# Editing a nanobody against prophage Lp2 protein 33

Target, prophage Lp2 protein 33 (possibly a single domain): MKYRKKPVVVEAVLWNGNNYKEVIDFAENKIWFDALGNIWIATLEGDMIAKKGDYIIKGVQGEFYPCKPDIFAETYEEVKYLNILASI

Starting nanobody: QVQLQESGGGLVQAGGSLRLSCAASGYPVSRLNMGWYRQAPGKEREFVAAILTDGSTFYADSVKGRFTISRDNAKNTVYLQMNSLKPEDTAVYYCAAQLFRDGDITDYWGQGTQVTVSS

Here is the predicted structure of the unmutated complex.
């Protein structure tokens, strides 16, 4: 049997090393900032670290996980506002 | 406002165990992300463990499987159970808290407690 994975839309925030307010508003108490500029995230598959320059992604079930910037660019695209309205 | 006081440090033989306590005042630990750092002489302070408000825990690779962080909300206290101690674990251990409020982070630190592991 062949299957096609359903597309999903997620939210993400870039951790630039300084945008604490944006990251805290996004991930709230689900993260720990360490003394080296890293963000620790508990995921369903274990502890993960977002380094400066990584994206923090909020999955469809509200779970958070990091993504390296080159993988993010390869696997995600911006959702256009007009396309969203057309689909509703 | 948040004050942290560590206790339970001391001298212990390698292979032994020790439990550190961090008593908080001024804010419920149930609403704080809490953690432990350590600093050995001549080295930078390093992350050891953290526990989030939802109970999720993080551990540095060097302590995984040996150390356990836990929280007692009724006593407003966080613990670090340290098992199978090694001389490399010798350091001053610091309790830390991260309070997230209105998109801001405030860090709180204890004064530290000495742990010495003899061979």
């Amino acid at each position: 049997m062949k299957y096609r994975k359903k597309p999903v839309v997620v939210e993400a925030v870039l951790w630039n090393g300084n945008n604490y307010k944006e990251v805290i508003d996004f991930a709230e108490n689900k993260i720990w900032f360490d003394a080296l500029g890293n963000i620790w995230i508990a995921t369903l598959e274990g502890d993960m670290i977002a380094k400066k320059g990584d994206y923090i992604i909020k999955g469809v079930q509200g779970e958070f996980y990091p993504c390296k910037p080159d993988i993010f660019a390869e696997t995600y695209e911006e959702v256009k506002y007009l396309n969203i309205l057309a689909s509703i | 406002q948040v004050q942290l006081q560590e206790s339970g440090g001391g001298l212990v033989q390698a292979g032994g165990s020790l439990r550190l306590s961090c008593a908080a005042s001024g804010y419920p630990v149930s609403r704080l992300n809490m953690g432990w750092y350590r600093q050995a002489p001549g080295k930078e302070r390093e992350f050891v463990a953290a526990i989030l408000t939802d109970g999720s825990t993080f551990y540095a690779d060097s302590v995984k499987g040996r150390f356990t962080i836990s929280r007692d909300n009724a006593k407003n206290t966080v613990y670090l159970q340290m098992n199978s101690l090694k001389p490399e674990d010798t350091a001053v251990y610091y309790c830390a808290a991260q309070l997230f409020r209105d998109g801001d982070i405030t860090d709180y630190w204890g004064q530290g407690t000495q742990v010495t592991v003899s061979s």

The site centred on target Trp32 and Phe33, strand residues flanked by a helix (Tyr20, Lys21, Ile24), a loop (Glu28 to Ile31) and further strand surface (Trp40 to Ala42, Asp47). The nanobody surrounded target Trp32 with CDR and framework side chains, while CDR3 reached the helix.

All structures and shifts in binding came from computation, not experiment. Numbering is sequential along each chain and follows no antibody scheme. Every edit was made to the parent, the best nanobody at that point.

## Round 1: Ala50 to Met, Ser56 to Phe

In CDR2, Ala50 rested against target Trp32, and Ser56 grazed target Ala42. Compared with the parent, the binder carrying both edits showed a large loss of predicted affinity. No reliable complex emerged. Methionine may have crowded the tryptophan, though neither edit was tested alone.

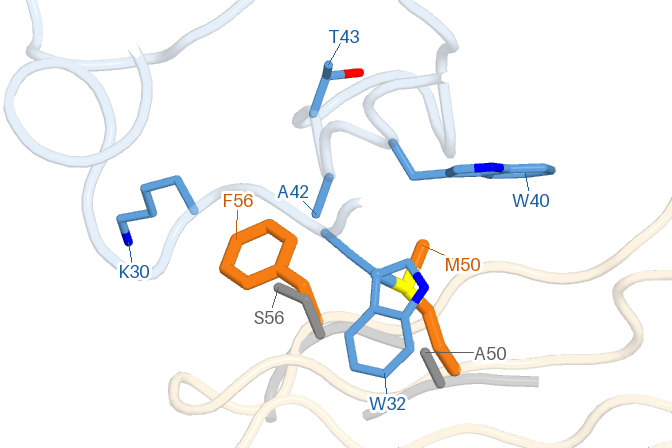
Ala50 to Met and Ser56 to Phe (old side chains gray, new orange), with target Trp32, Trp40 and Ala42 in blue. Throughout, dashed lines are the polar contacts of just the one model drawn; the description keeps to bonds found in a majority of the models.

## Round 2: Phe58 to Pro, Gln98 to Glu

Phe58 in CDR2 covered target Trp32, Trp40, Ile41, Ala42 and Asp47. Gln98 in CDR3 lay against target Trp32 and Phe33, hydrogen-bonding to the latter's backbone. Introducing both edits sharply lowered predicted affinity, leaving the binding mode uncertain. Proline could have distorted the strand, and glutamate could have buried a charge.

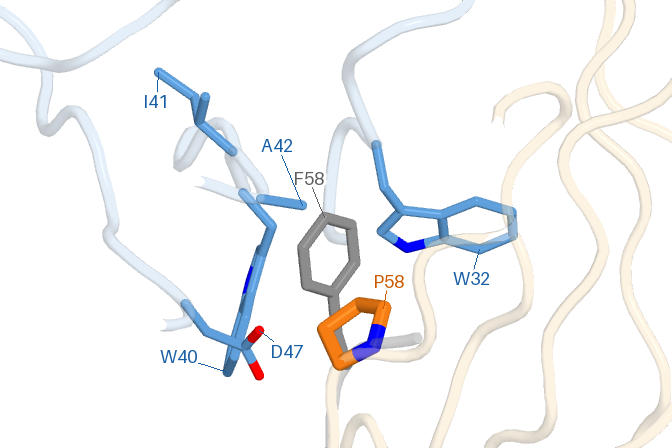
Phe58 to Pro, overlaid on the parent's pose, with target Trp32, Trp40 and Ala42.

## Round 3: Asp107 to Glu

Asp107 in CDR3 had no lasting contact with the target. With the parent as the baseline, glutamate raised predicted affinity and was carried forward. The longer side chain just reached target Phe33 with the same charge, although so light a touch hardly explained the gain.

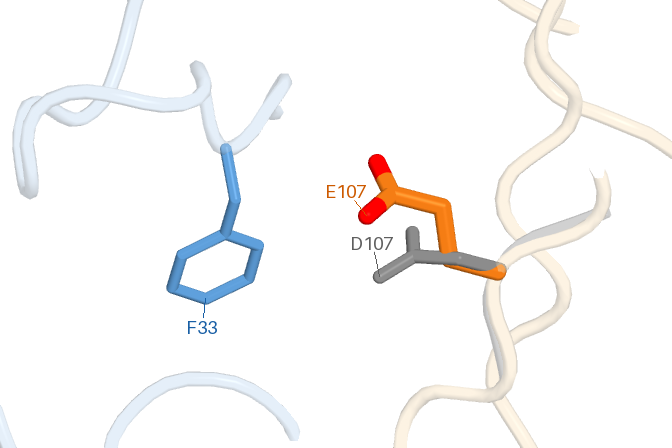
Asp107 to Glu, with target Phe33.

## Round 4: Ala50 to Asp, Ser56 to Gln

Ala50 still met target Trp32, and Ser56 skimmed target Ala42. Following these edits, modelled binding was greatly reduced, with no dependable placement of the nanobody. Burying a carboxylate against the tryptophan seemed the likelier cost, but glutamine could have contributed.

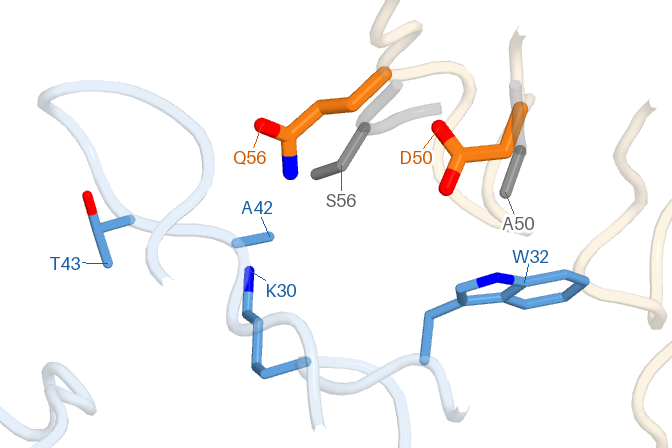
Ala50 to Asp and Ser56 to Gln, with target Lys30, Trp32 and Ala42.

## Round 5: Phe58 to His

Phe58 lay across the largely nonpolar patch around target Trp40. Relative to the parent, the histidine variant showed a steep loss of computed affinity and no trustworthy pose. A ring alone was apparently insufficient, perhaps because histidine's polar nitrogens were costly to bury.

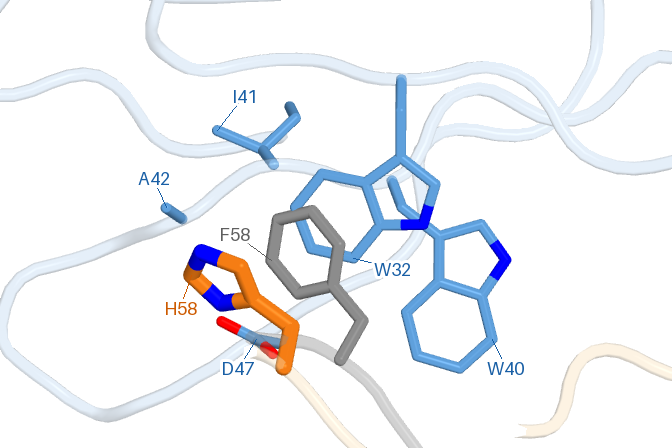
Phe58 to His, with target Trp32, Trp40, Ile41, Ala42 and Asp47.

## Round 6: Gln98 to Tyr

Gln98 touched target Trp32 and hydrogen-bonded to the backbone of target Phe33. Introducing tyrosine lowered predicted affinity severely, and the complex could not be modelled with confidence. The bulky ring probably could not fit where the slender amide reached the backbone.

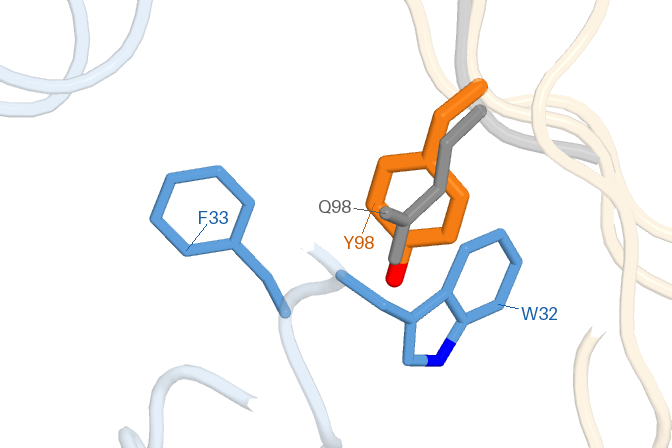
Gln98 to Tyr, with target Trp32 and Phe33.

## Round 7: Ser56 to Arg, Arg101 to Ser

Ser56 brushed target Ala42, while Arg101 in CDR3 had no consistent partner. Against the parent baseline, the pair lowered expected affinity. Arg56 lay against target Ala42 and hydrogen-bonded to its backbone, and Ser101 remained unengaged, so the contacts did not explain the loss.

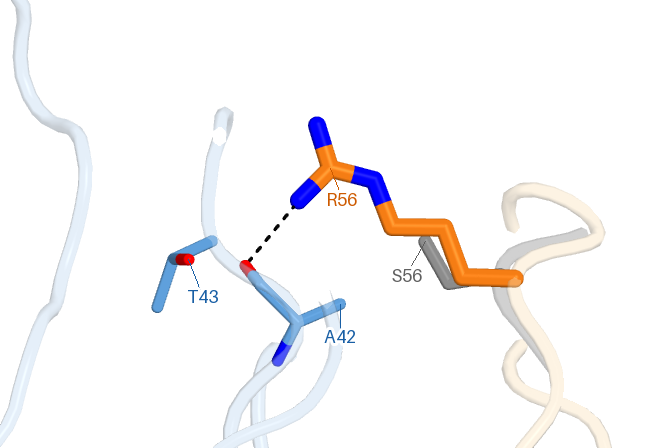
Ser56 to Arg, with target Ala42 and Thr43.

## Round 8: Thr53 to Gln, Asp102 to Gln

Thr53 in CDR2 hydrogen-bonded to target Asn29, as did the backbone of Asp102 in CDR3 to target Lys21. Following both edits, predicted binding was essentially unaltered, and the parent was retained. Both bonds survived, Gln53 leaned on target Asn29, and framework Tyr37 met target Ala35. Flexible, polar glutamine seemed an adequate substitute in this combination.

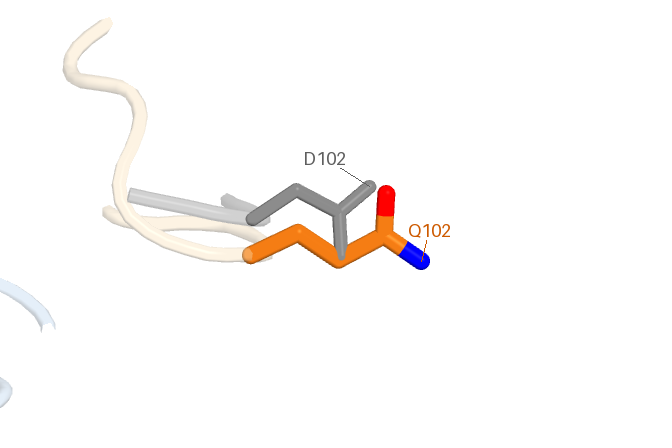
Asp102 to Gln, with no target residue near enough to draw.

## Round 9: Ser56 to Thr, Phe58 to Leu

Ser56 sat at the edge of target Ala42, and Phe58 spanned target Trp32 and the Trp40 patch. Compared with the parent, the double variant gained predicted affinity and became the new parent.

Thr56 still only grazed target Ala42. Leu58 gave up target Trp32 but kept Trp40, Ile41, Ala42 and Asp47. Target Asp47 gained a hydrogen bond from the backbone of binder Tyr59 and a salt bridge with binder Lys64, while binder Tyr37 reached target Asp34. A smaller hydrophobe may have let this flank settle closer, though the credit could not be divided between the edits.

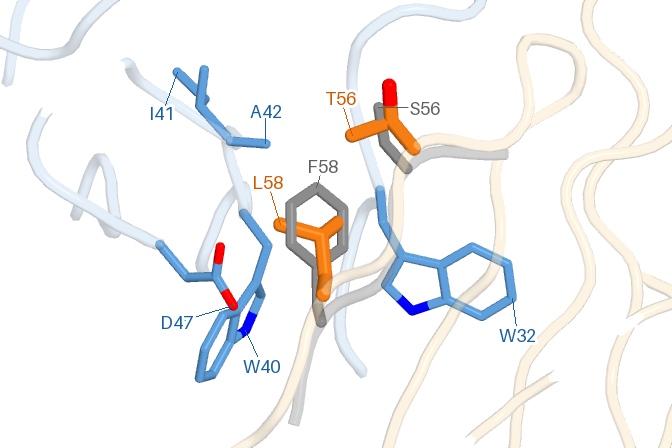
Phe58 to Leu and Ser56 to Thr, with target Trp32, Trp40, Ala42 and Asp47.

## Round 10: Ile105 to Trp

Ile105 in CDR3 contacted target Ile24 and Phe33. Introducing tryptophan kept predicted affinity about level, and the edit was not adopted. The ring also reached target Tyr20, suggesting that extra nonpolar bulk bought little here.

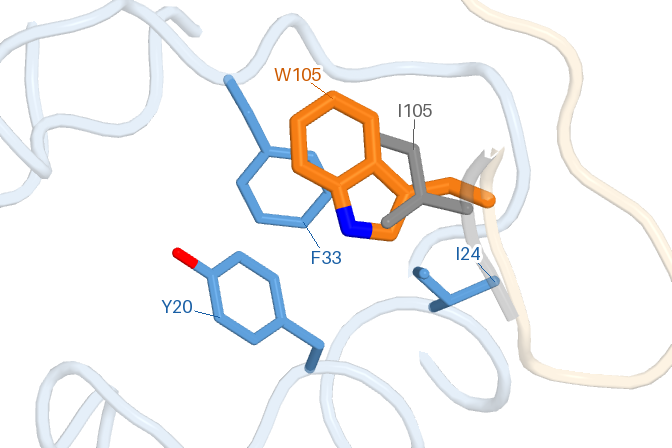
Ile105 to Trp, with target Tyr20, Ile24 and Phe33.

## Round 11: Asn33 to Ile

Asn33 in CDR1 hydrogen-bonded to the target backbone at Asn29 and Ile31 and touched target Trp32. With the parent as reference, isoleucine lowered computed affinity drastically and gave no convincing complex. Its side chain cannot form hydrogen bonds, which probably left the target loop unanchored.

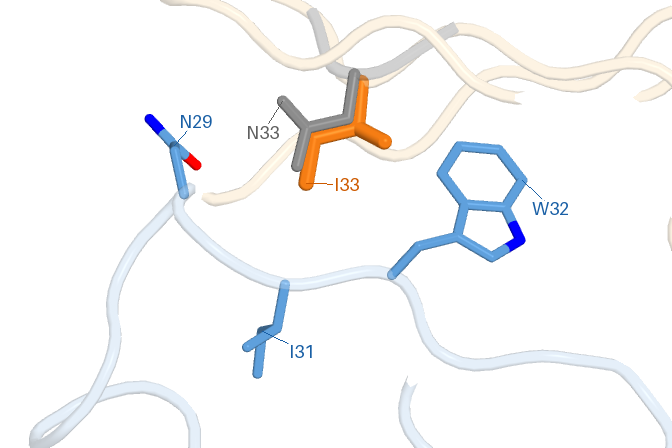
Asn33 to Ile, overlaid on the parent's pose, with target Asn29, Ile31 and Trp32.

## Round 12: Ile105 to Lys

Ile105 still rested on target Ile24 and Phe33. Following the edit to lysine, predicted binding was enhanced, and this variant became the parent. Lys105 lay against target Tyr20 and Phe33. Its methylene chain may have preserved packing while its amine stayed solvated or interacted favorably with the aromatic rings.

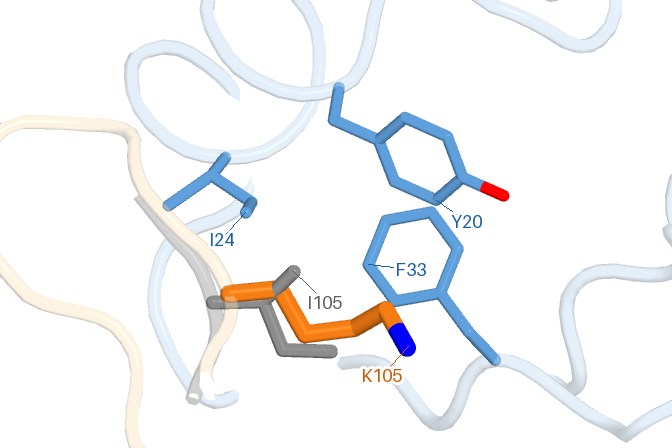
Ile105 to Lys, with target Tyr20, Ile24 and Phe33.

## Round 13: Gln98 to Asn, Lys105 to Ile

Gln98 engaged target Trp32 and Phe33, and Lys105 met target Tyr20 and Phe33. In comparison with the parent, the variant showed a large loss of predicted affinity.

Ile105 kept lysine's partners. Asn98 kept the backbone bond to target Phe33 but no longer packed against it. Binder Asn33 lost its bonds to the target loop, and binder Tyr37 shifted its backbone partner from target Phe33 to Ala35. Reversing round 12 probably explained some of the loss, and the shorter amide may have pulled the interface out of register.

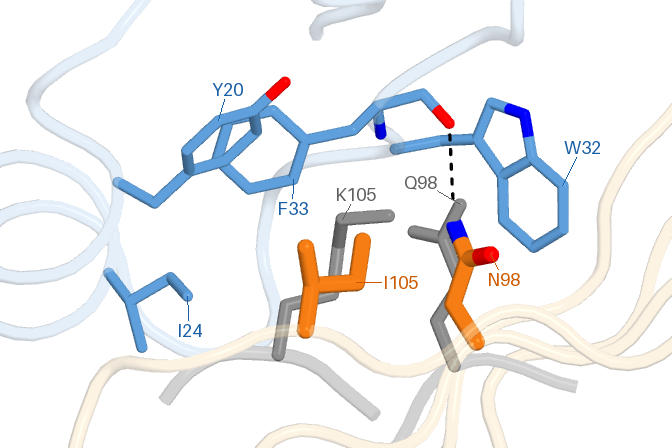
Lys105 to Ile and Gln98 to Asn, with target Tyr20, Ile24, Trp32 and Phe33.

## Round 14: Thr53 to His

Thr53 rested against target Asn29. Introducing histidine greatly lowered expected affinity. His53 kept that contact and added a hydrogen bond, but binder Asn33 lost its bond to the same residue's backbone. The rigid ring may have displaced the loop in a way that flexible glutamine had not.

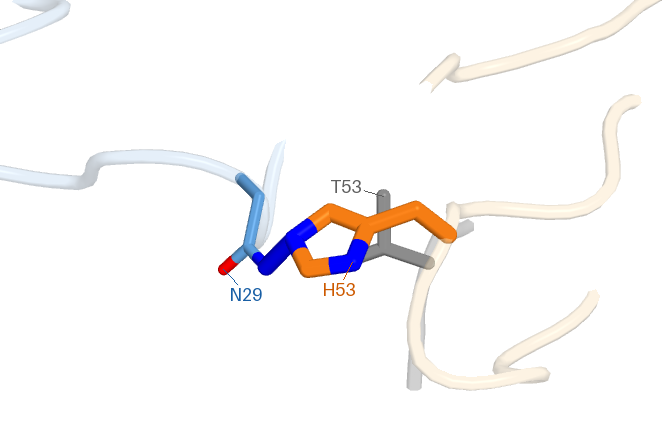
Thr53 to His, with target Asn29.

## Round 15: Gln98 to Gly

Gln98 supplied packing against target Trp32 and Phe33 as well as a backbone hydrogen bond. Against the parent baseline, glycine sharply lowered predicted affinity, and no credible pose remained. Removing the side chain presumably left a cavity and loosened CDR3.

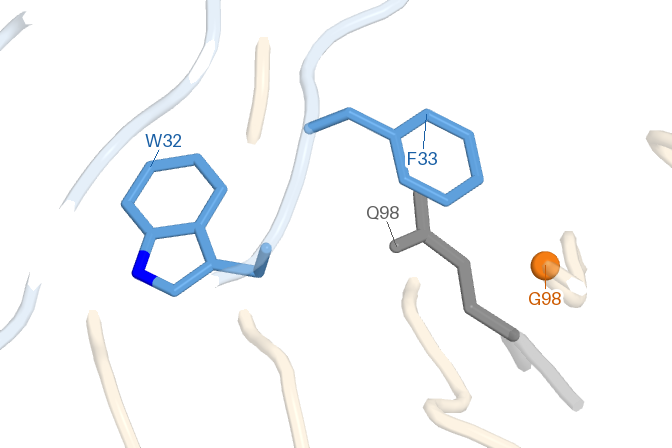
Gln98 to Gly, with target Trp32 and Phe33.

## Round 16: Phe100 to Trp

Phe100 in CDR3 nestled among target Ile24, Glu28, Asn29 and Phe33. Following the edit, modelled binding was much reduced. Trp100 traded target Glu28 and Asn29 for Tyr20, and hydrogen bonds from binder Asn33 to target Asn29 and binder Asp102 to target Lys21 disappeared. The larger ring seemingly outgrew the space between helix and loop.

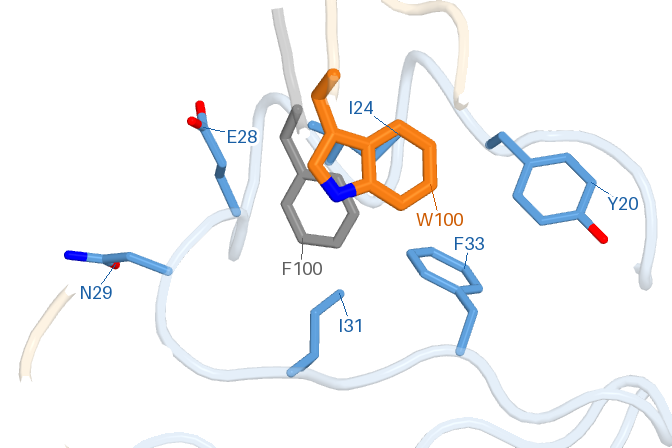
Phe100 to Trp, with target Tyr20, Ile24, Glu28, Asn29 and Phe33.

## Round 17: Leu52 to Ile, Tyr59 to Val

In CDR2, Leu52 contacted target Lys30, and the Tyr59 backbone bonded to target Asp47. Relative to the parent, the binder with both edits showed a heavy loss of predicted affinity. Val59 kept its bond, but Ile52 moved onto target Asn29, which lost its contacts with binder Asn33 and Thr53. Branching nearer the backbone may have disturbed the loop, although valine could have shared the blame.

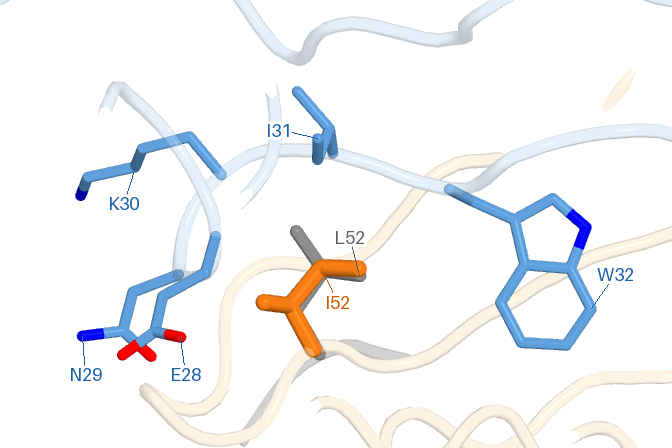
Leu52 to Ile, with target Glu28 through Trp32.

## Round 18: Gly35 to Pro

Gly35 in CDR1 lay just within reach of target Trp32. Introducing proline lowered computed affinity steeply and left the complex unresolved. Its ring probably strained the nanobody's strand or took up room the tryptophan needed.

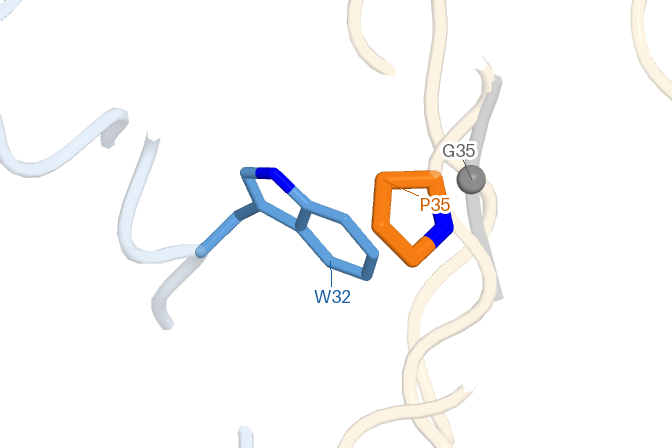
Gly35 to Pro, overlaid on the parent's pose, with target Trp32.

## Round 19: Asp102 to Trp

Asp102 used its backbone to bond to target Lys21. With the parent as the baseline, tryptophan lowered predicted affinity. The bond persisted, so the contacts offered no explanation, though a large hydrophobe may have suited this peripheral position less than aspartate or glutamine.

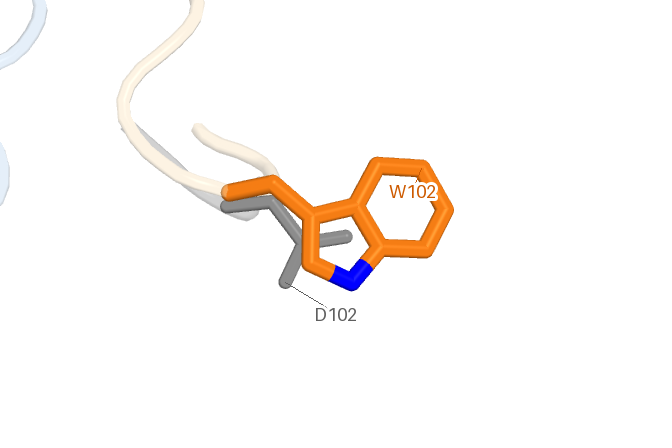
Asp102 to Trp, with no target residue close enough to show.

## The best design and what the target wants

The round 12 variant was best overall, with predicted binding far stronger than the start. It carried Ser56 to Thr, Phe58 to Leu, Ile105 to Lys and Asp107 to Glu.

Final nanobody: QVQLQESGGGLVQAGGSLRLSCAASGYPVSRLNMGWYRQAPGKEREFVAAILTDGTTLYADSVKGRFTISRDNAKNTVYLQMNSLKPEDTAVYYCAAQLFRDGDKTEYWGQGTQVTVSS

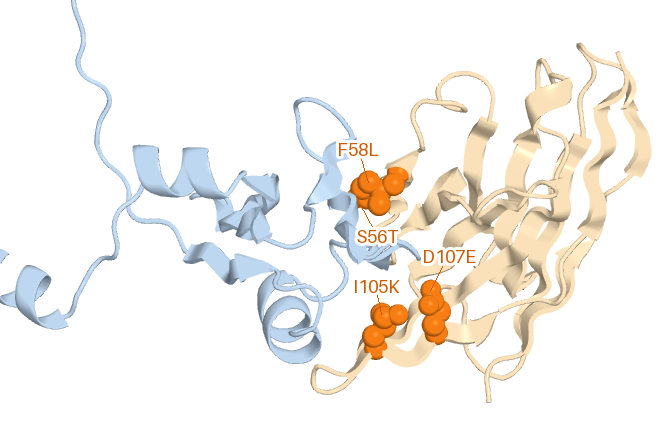
The final complex, with the target pale blue, the binder pale orange and side chains that differ from the start as orange spheres.

The predictions favored a snug enclosure for target Trp32, with aromatic binder Tyr37 and Phe47 beside small Gly35, Ala50 and Ala96. They also favored amides that reach the target backbone: asparagine at binder position 33 and glutamine at 98. Along the target's loop and helix, the best design kept binder Leu52, Thr53 and Phe100, a salt bridge from Asp54 to target Lys30, and backbone bonds from Asp102 and Gly103 to target Lys21.

At the rim, the predictions favored leucine at binder position 58 together with threonine at 56, lysine at 105 and glutamate at 107. They disfavored proline at 35, histidine at 53 or 58, tryptophan at 100 or 102 and, on the evidence of paired edits only, bulk or charge at 50. Every variant seen to lose the bond from binder Asn33 to the backbone of target Asn29 was predicted to bind far more weakly, whatever new contacts it made.